Researcher: The target is xanthine-guanine phosphoribosyltransferase, with this sequence: MSEKYVVTWDMLQIHARKLASRLMPSEQWKGIIAVSRGGLVPGALLARELGIRHVDTVCISSYDHDNQRELKVLKRAEGDGEGFIVIDDLVDTGGTAVAIREMYPKAHFVTIFAKPAGRPLVDDYVIDIPQNTWIEQPWDMGVVFVPPISGR

The starting minibinder is: MEELLQKIYDKIEATKDMTAEDHSELMSMLQEVFDQGGITEKQMAKLNNRVAIKMQEVQAKHPDNPKIMARLDELRLAARKILEKVFLN

Modeller: Nothing here is measured; the structures and the effects on binding all come from a prediction model.

Researcher: Does A45H, in the binder's third helix, favour or disfavour binding?

Modeller: It is predicted to disfavour binding, so the starting design remains the current lead. Ala45 makes a backbone hydrogen bond with the target's Tyr5. Histidine also bonds to Tyr5 and reaches target Ile127, but binder Ile53 leaves target Val6, and binder Gln56 loses its hydrogen bonds to target Lys4 and Glu136. The bulky ring may push the helix out of position.

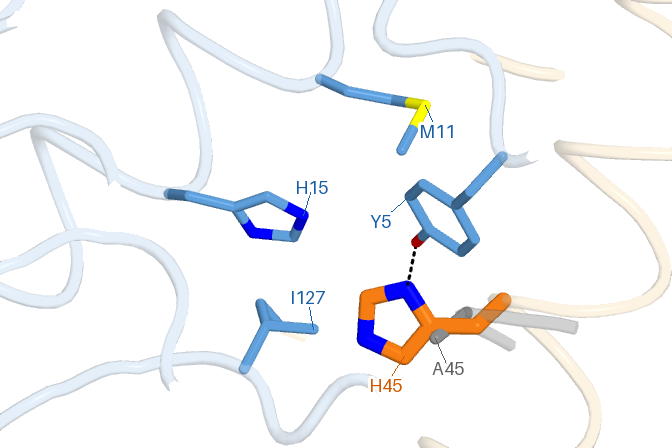
A45H with target Tyr5, Met11, His15 and Ile127, showing the old side chain in gray, the new one in orange and target residues in blue. Here and below, any dashes link polar atoms that lie close in one sampled model; only those that persist from model to model count as bonds in the text.

Researcher: In the model, do I53S and R76A together tighten or loosen the complex?

Modeller: They loosen it greatly, and neither is kept. In the current lead, Ile53 in helix 3 rests against target Val6, and Arg76 in helix 4 forms a salt bridge with target Asp10. The mutant cannot be placed reliably on the target. Removing both a hydrophobic contact and a charge pair is a plausible cause, though their shares cannot be separated.

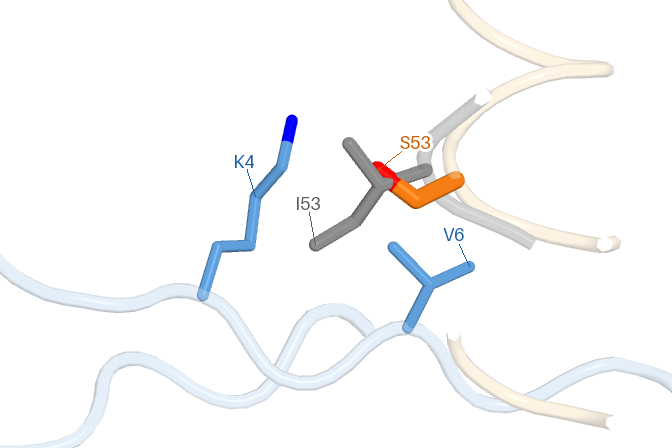
I53S with target Lys4 and Val6.

Researcher: So if I introduce R80K, does binding go down?

Modeller: No, predicted binding holds about steady, and the current lead keeps its arginine. Arg80, in helix 4, forms a salt bridge with target Asp10 and a hydrogen bond with target Gln13. Lysine retains the bridge, gives up the hydrogen bond and touches target Ile14. This suggests that the positive charge matters more than which side chain supplies it.

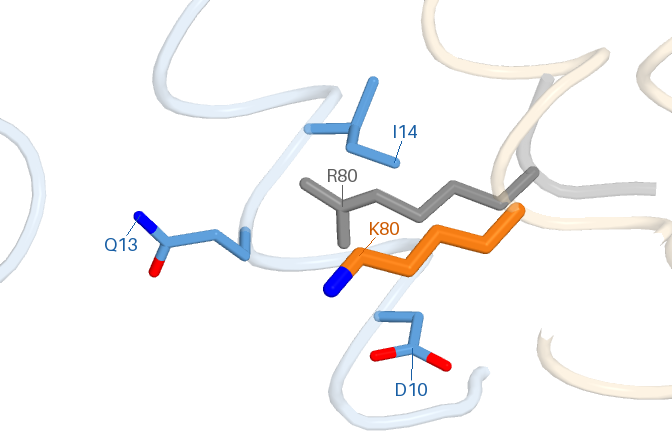
R80K with target Asp10, Gln13 and Ile14.

Researcher: Does the pair A45G and A60M favour or disfavour binding?

Modeller: It disfavours binding in the model and is dropped. Both sit in helix 3. Met60 lies against target Val143 and Val144, which alanine only grazes, and binder Arg80 gains contact with target Ile14. However, Gly45 loses the hydrogen bond to target Tyr5, and binder Ile53 comes off target Val6. Glycine's flexibility may unsettle the helix, but neither mutation is tested alone.

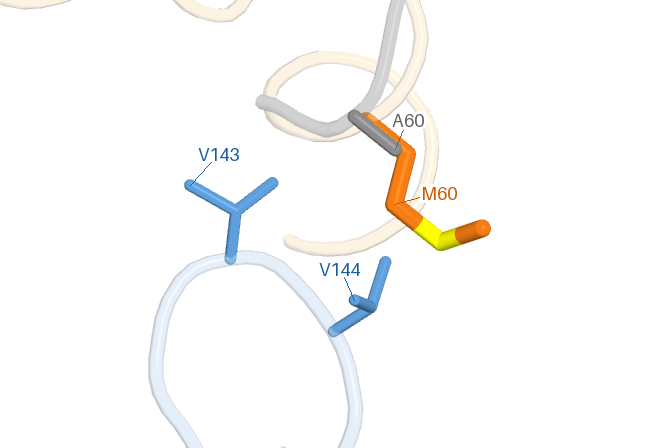
A60M with target Val143 and Val144.

Researcher: Does E84I tighten or loosen the modelled complex?

Modeller: It loosens it, so Glu84 stays. Either side chain at this helix 4 position leans on target Ile14, and in the mutant binder Gln56 also meets target Gly142 and Val143. The contacts don't explain the loss, but a hydrophobic neighbour is evidently no guarantee that a hydrophobic replacement will help.

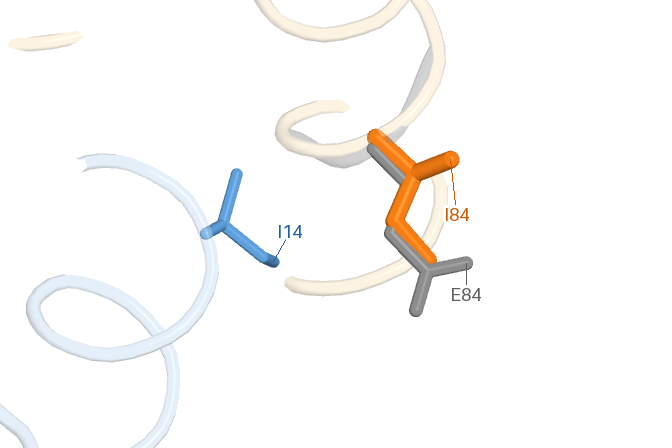
E84I with target Ile14.

Researcher: If I introduce V33A, does binding go down?

Modeller: No, it is predicted to go up, and this mutant becomes the current lead. Position 33 is in helix 2, where neither valine nor alanine makes lasting contact with the target. The smaller side chain might let the binder's helices settle together differently, though the interface contacts offer no explanation.

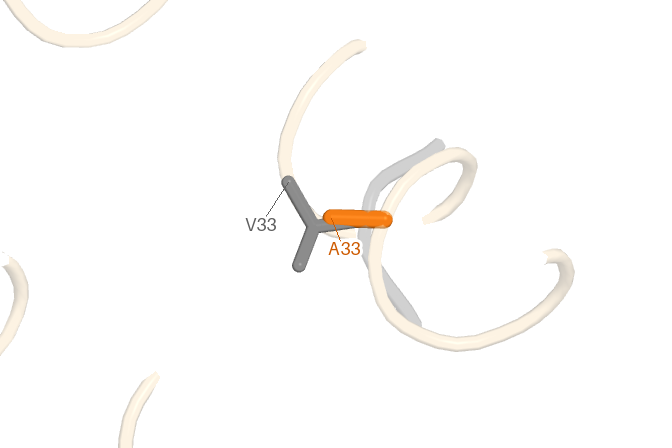
V33A, with no target residue near enough to draw.

Researcher: Do Q36R, A45T and K46E together favour or disfavour binding?

Modeller: They favour it in the prediction, and all three join V33A in the current lead. Thr45 keeps alanine's backbone hydrogen bond and packing with target Tyr5. Binder positions 36, in helix 2, and 46, in helix 3, have no consistent target partner before or after. The contacts therefore don't account for the gain, and no single mutation can take the credit.

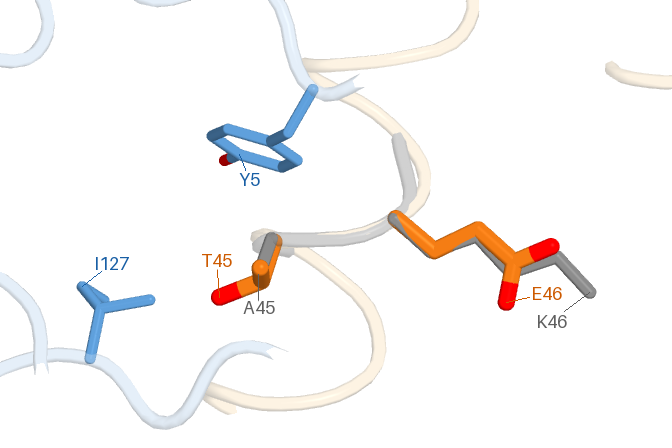
A45T and K46E with target Tyr5 and Ile127.

Researcher: In the model, does L30V tighten or loosen the complex?

Modeller: It loosens it sharply and is discarded. Neither residue at this helix 2 position engages the target, yet binder Thr45 loses its backbone hydrogen bond to target Tyr5. Valine is shorter than leucine and less suited to helices, so it may disturb the internal packing that supports the binding face.

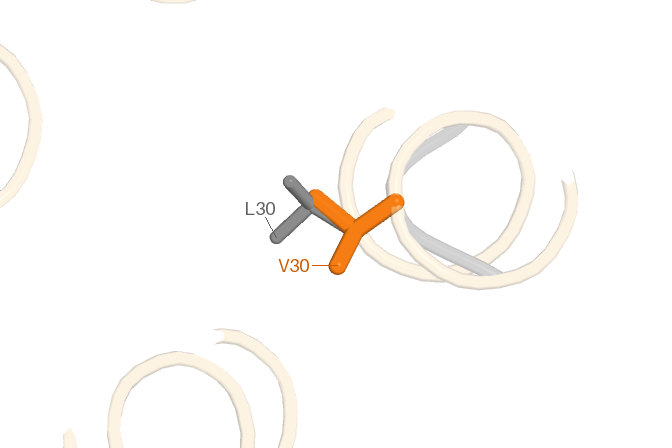
L30V, with no target residue within drawing range.

Researcher: So if I introduce Q59Y, R80I and L83K, does binding go down?

Modeller: Yes, predicted binding drops steeply, and the current lead stands. There, Gln59 in helix 3 touches target Val143, Arg80 bonds to target Asp10 and Gln13, and Leu83 in helix 4 nestles against target Met11 and Ile14. The mutant has no dependable binding arrangement. Losing a salt bridge while putting a charge on a hydrophobic patch could explain that, and the larger tyrosine may contribute.

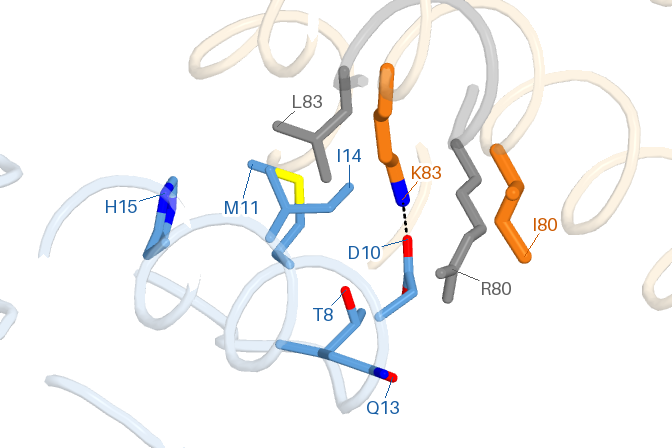
L83K and R80I with target residues including Asp10, Met11, Gln13 and Ile14.

Researcher: Does combining Q31I, N48Q and F87Y favour or disfavour binding?

Modeller: It strongly disfavours predicted binding, so none is retained. Position 31, in helix 2, stays off the interface, and Gln48, in helix 3, meets target Met11 as asparagine does. In helix 4, Tyr87 keeps phenylalanine's contacts with target His15 and Ile127 but loses Val126. The added hydroxyl may fit poorly there, although this small contact change hardly explains so large a decline.

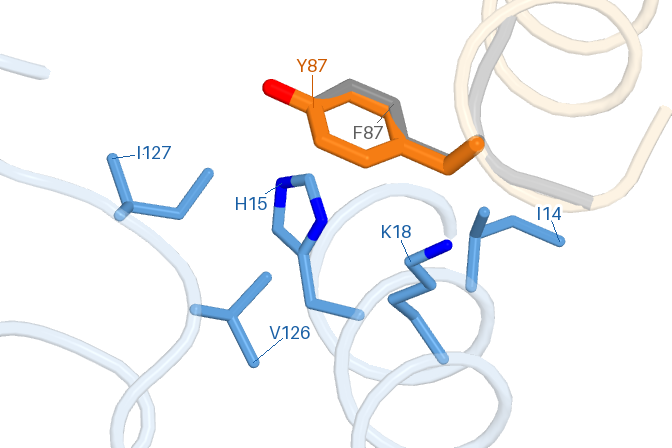
F87Y with target Ile14, His15, Lys18, Val126 and Ile127.

Researcher: Do R71H and A79Q tighten or loosen the complex?

Modeller: Neither; modelled binding is essentially unchanged, and the pair is not adopted. Both positions lie in helix 4 and lack persistent target contacts before and after, which is consistent with the absence of an effect.

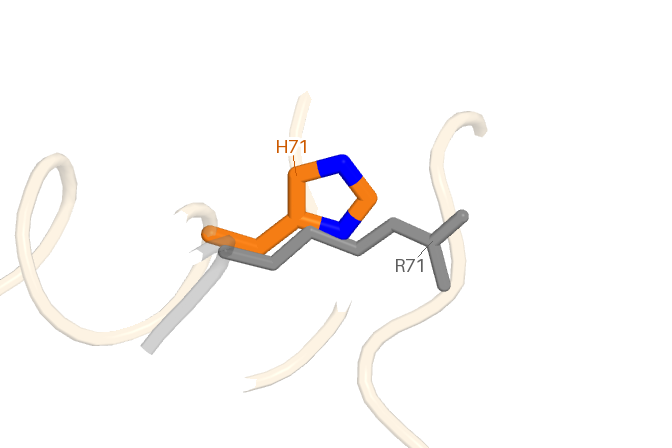
R71H, with no target residue close enough to show.

Researcher: If I introduce I53L and Q56I, does binding go down?

Modeller: Yes, it is expected to fall a long way, so both are rejected. In the current lead, these helix 3 residues both press on target Val6, and Gln56 hydrogen-bonds to target Glu136. The model finds no convincing placement for the mutant. An isoleucine side chain cannot make that bond, and leucine presents a different shape to Val6, so either or both could be responsible.

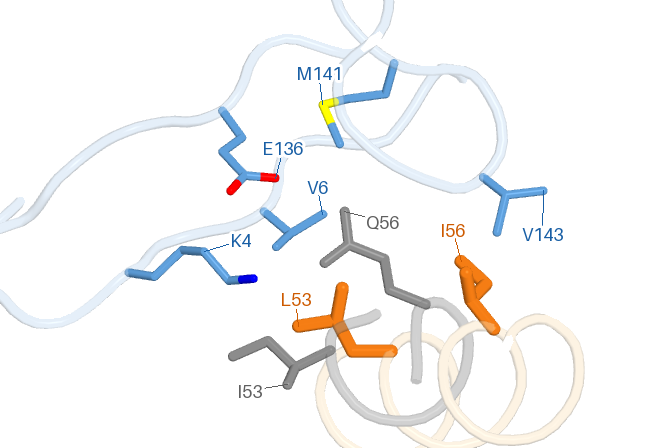
Q56I and I53L laid onto the earlier design's pose, with target Lys4, Val6, Glu136, Met141 and Val143.

Researcher: Do A52S and R80N favour or disfavour binding?

Modeller: They disfavour it heavily in the model and are left out. Ser52, in helix 3, retains alanine's contact with target Val6. Asn80 hydrogen-bonds to target Asp10, but the salt bridge and the bond to target Gln13 disappear. Binder Thr45 also loses its hydrogen bond to target Tyr5, while binder Ile53 and Arg76 lose their packing against target Val6 and Asp10, respectively. Given that lysine is tolerated, position 80 probably needs length and positive charge, though serine may share the blame.

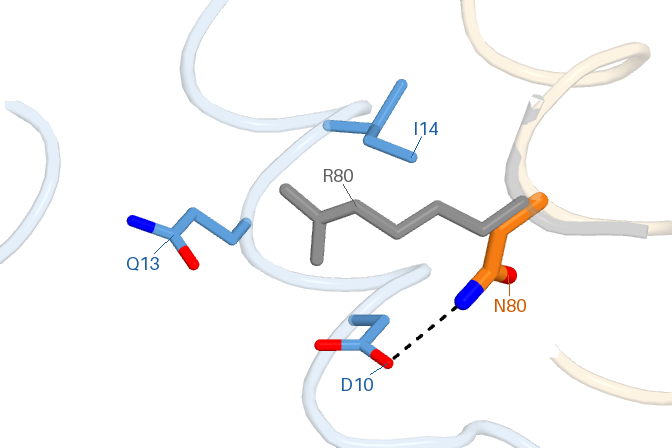
R80N with target Asp10, Gln13 and Ile14.

Researcher: In the model, do N48E, R80E and E84R tighten or loosen the complex?

Modeller: They loosen it severely, leaving the current lead in place. Its Asn48 touches target Met11, its Arg80 pairs with target Asp10, and its Glu84 lies against target Ile14. The mutant's position is too uncertain to assign contacts. Glu80 would probably repel Asp10, and Glu48 would bring a charge beside a nonpolar methionine, but the three effects are entangled.

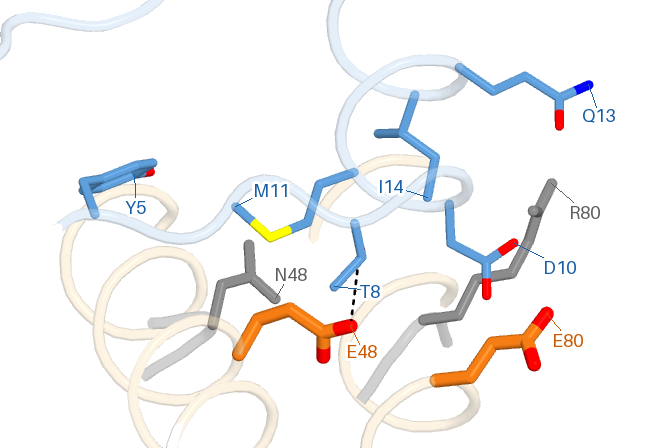
R80E and N48E with target residues including Tyr5, Asp10, Met11 and Gln13.

Researcher: So if I introduce R76Q and E84K, does binding go down?

Modeller: Yes, computed binding drops sharply, and neither carries forward. No trustworthy complex emerges. Neutral glutamine cannot reproduce Arg76's salt bridge with target Asp10, and Lys84 reverses the binder's charge beside target Ile14. Both mutants lacking Arg76 fare badly, which suggests that its bridge matters, although each contains another mutation.

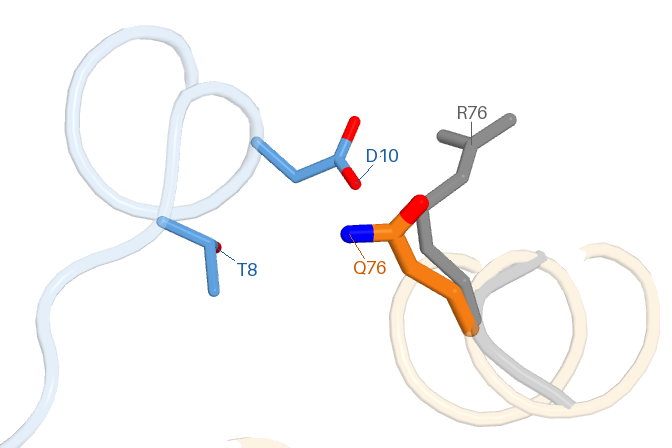
R76Q laid onto the earlier design's pose, with target Thr8 and Asp10.

Researcher: Does N48A with A79Q favour or disfavour binding?

Modeller: It is predicted to favour binding, and both enter the current lead. Asn48 sits against target Met11, whereas alanine only brushes that residue and target Tyr5. Gln79 has no regular target partner, and binder Phe87 loses contact with target Val126, so added contacts don't explain the gain. Alanine may stabilise helix 3 or avoid burying a polar amide. The neutral result for A79Q with R71H hints that N48A matters more, without isolating it.

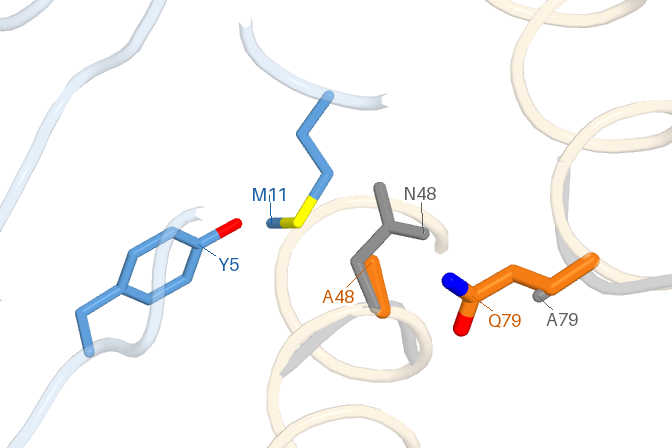
N48A and A79Q with target Tyr5 and Met11.

Researcher: Do I68V, A78I and K85G tighten or loosen the modelled complex?

Modeller: They loosen it greatly and are set aside. None of these helix 4 positions holds a target contact before or after, but the interface shifts. Binder Thr45 gains target Ile127, and binder Gln79 bonds to target Thr8 and touches Met11. Meanwhile, Thr45 loses its hydrogen bond to target Tyr5, and target Lys4 loses its backbone bond with binder Asn49 and its packing with binder Ile53. Altered internal packing or a flexible glycine may be displacing the binding helices.

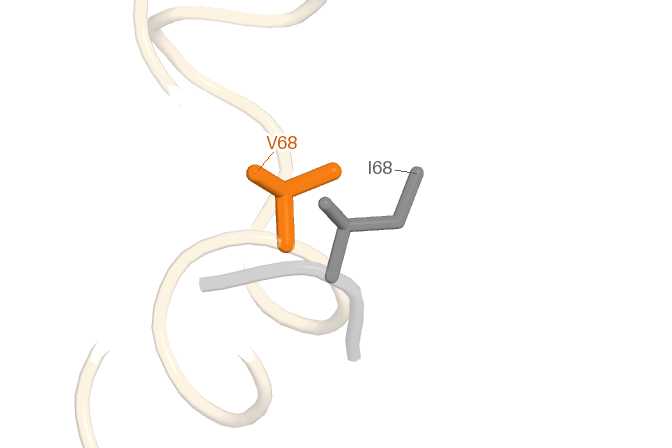
I68V, with no target residue near enough to appear.

Researcher: If I introduce F87R, does binding go down?

Modeller: Yes, predicted binding falls drastically, so Phe87 stays. Its ring lies among target Ile14, His15, Lys18 and Ile127, and with arginine the model cannot settle on a bound arrangement. Arginine probably sacrifices nonpolar packing while bringing a positive charge near Lys18. Because the mutation comes alone, the loss can be assigned to this position.

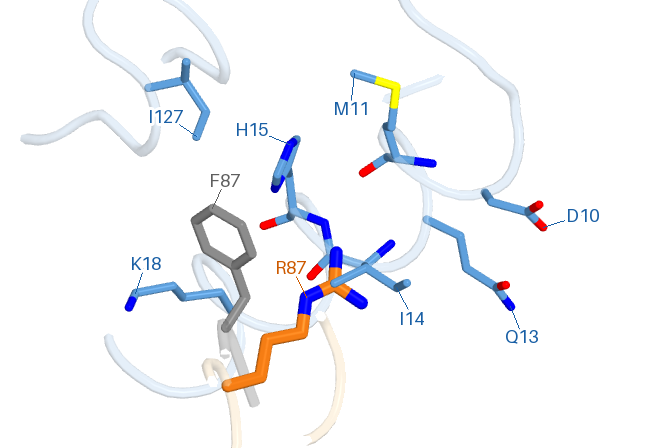
F87R laid onto the earlier design's pose, with target residues including Ile14, His15, Lys18 and Ile127.

Researcher: Which design comes out best overall?

Modeller: The one carrying V33A, Q36R, A45T, K46E, N48A and A79Q. It is predicted to bind far better than the starting design, and its interface is modelled with confidence. Its sequence is: MEELLQKIYDKIEATKDMTAEDHSELMSMLQEAFDRGGITEKQMTELANRVAIKMQEVQAKHPDNPKIMARLDELRLAQRKILEKVFLN

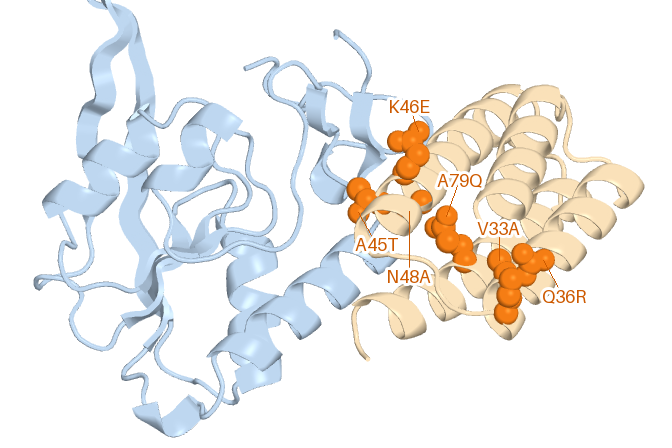
The whole final complex, with the target in pale blue, the binder in pale orange and side chains that differ from the start as orange spheres.

Researcher: What does this target want from a binder?

Modeller: The predictions favour an interface carried by helices 3 and 4. On helix 4, they favour long, positive side chains at 76 and 80 facing target Asp10, with lysine acceptable at 80. Beside them, binder Leu83, Phe87 and the loop residue Leu88 provide nonpolar cover around target Ile14, with the clearest evidence for phenylalanine at 87. At 84, glutamate does better than isoleucine.

On helix 3, the favoured design pairs Glu41 with target Lys18 and makes hydrogen bonds from Thr45 to target Tyr5, from Asn49 to the backbone of target Lys4 and Val6, and from Gln56 to target Lys4 and Glu136. Small Ala52 and hydrophobic Ile53 cover target Val6, Gln59 meets target Val143, and position 48 is small. These preferences are less certain, since the positions are mostly mutated in combination or not at all.

The predictions argue against histidine at 45, arginine at 87 and combinations that remove positive charge opposite target Asp10. They also call for care away from the interface, where V33A helps and L30V hurts badly. Extra contacts do not pay off in the mutants that lose helix 3's existing hydrogen bonds to the target.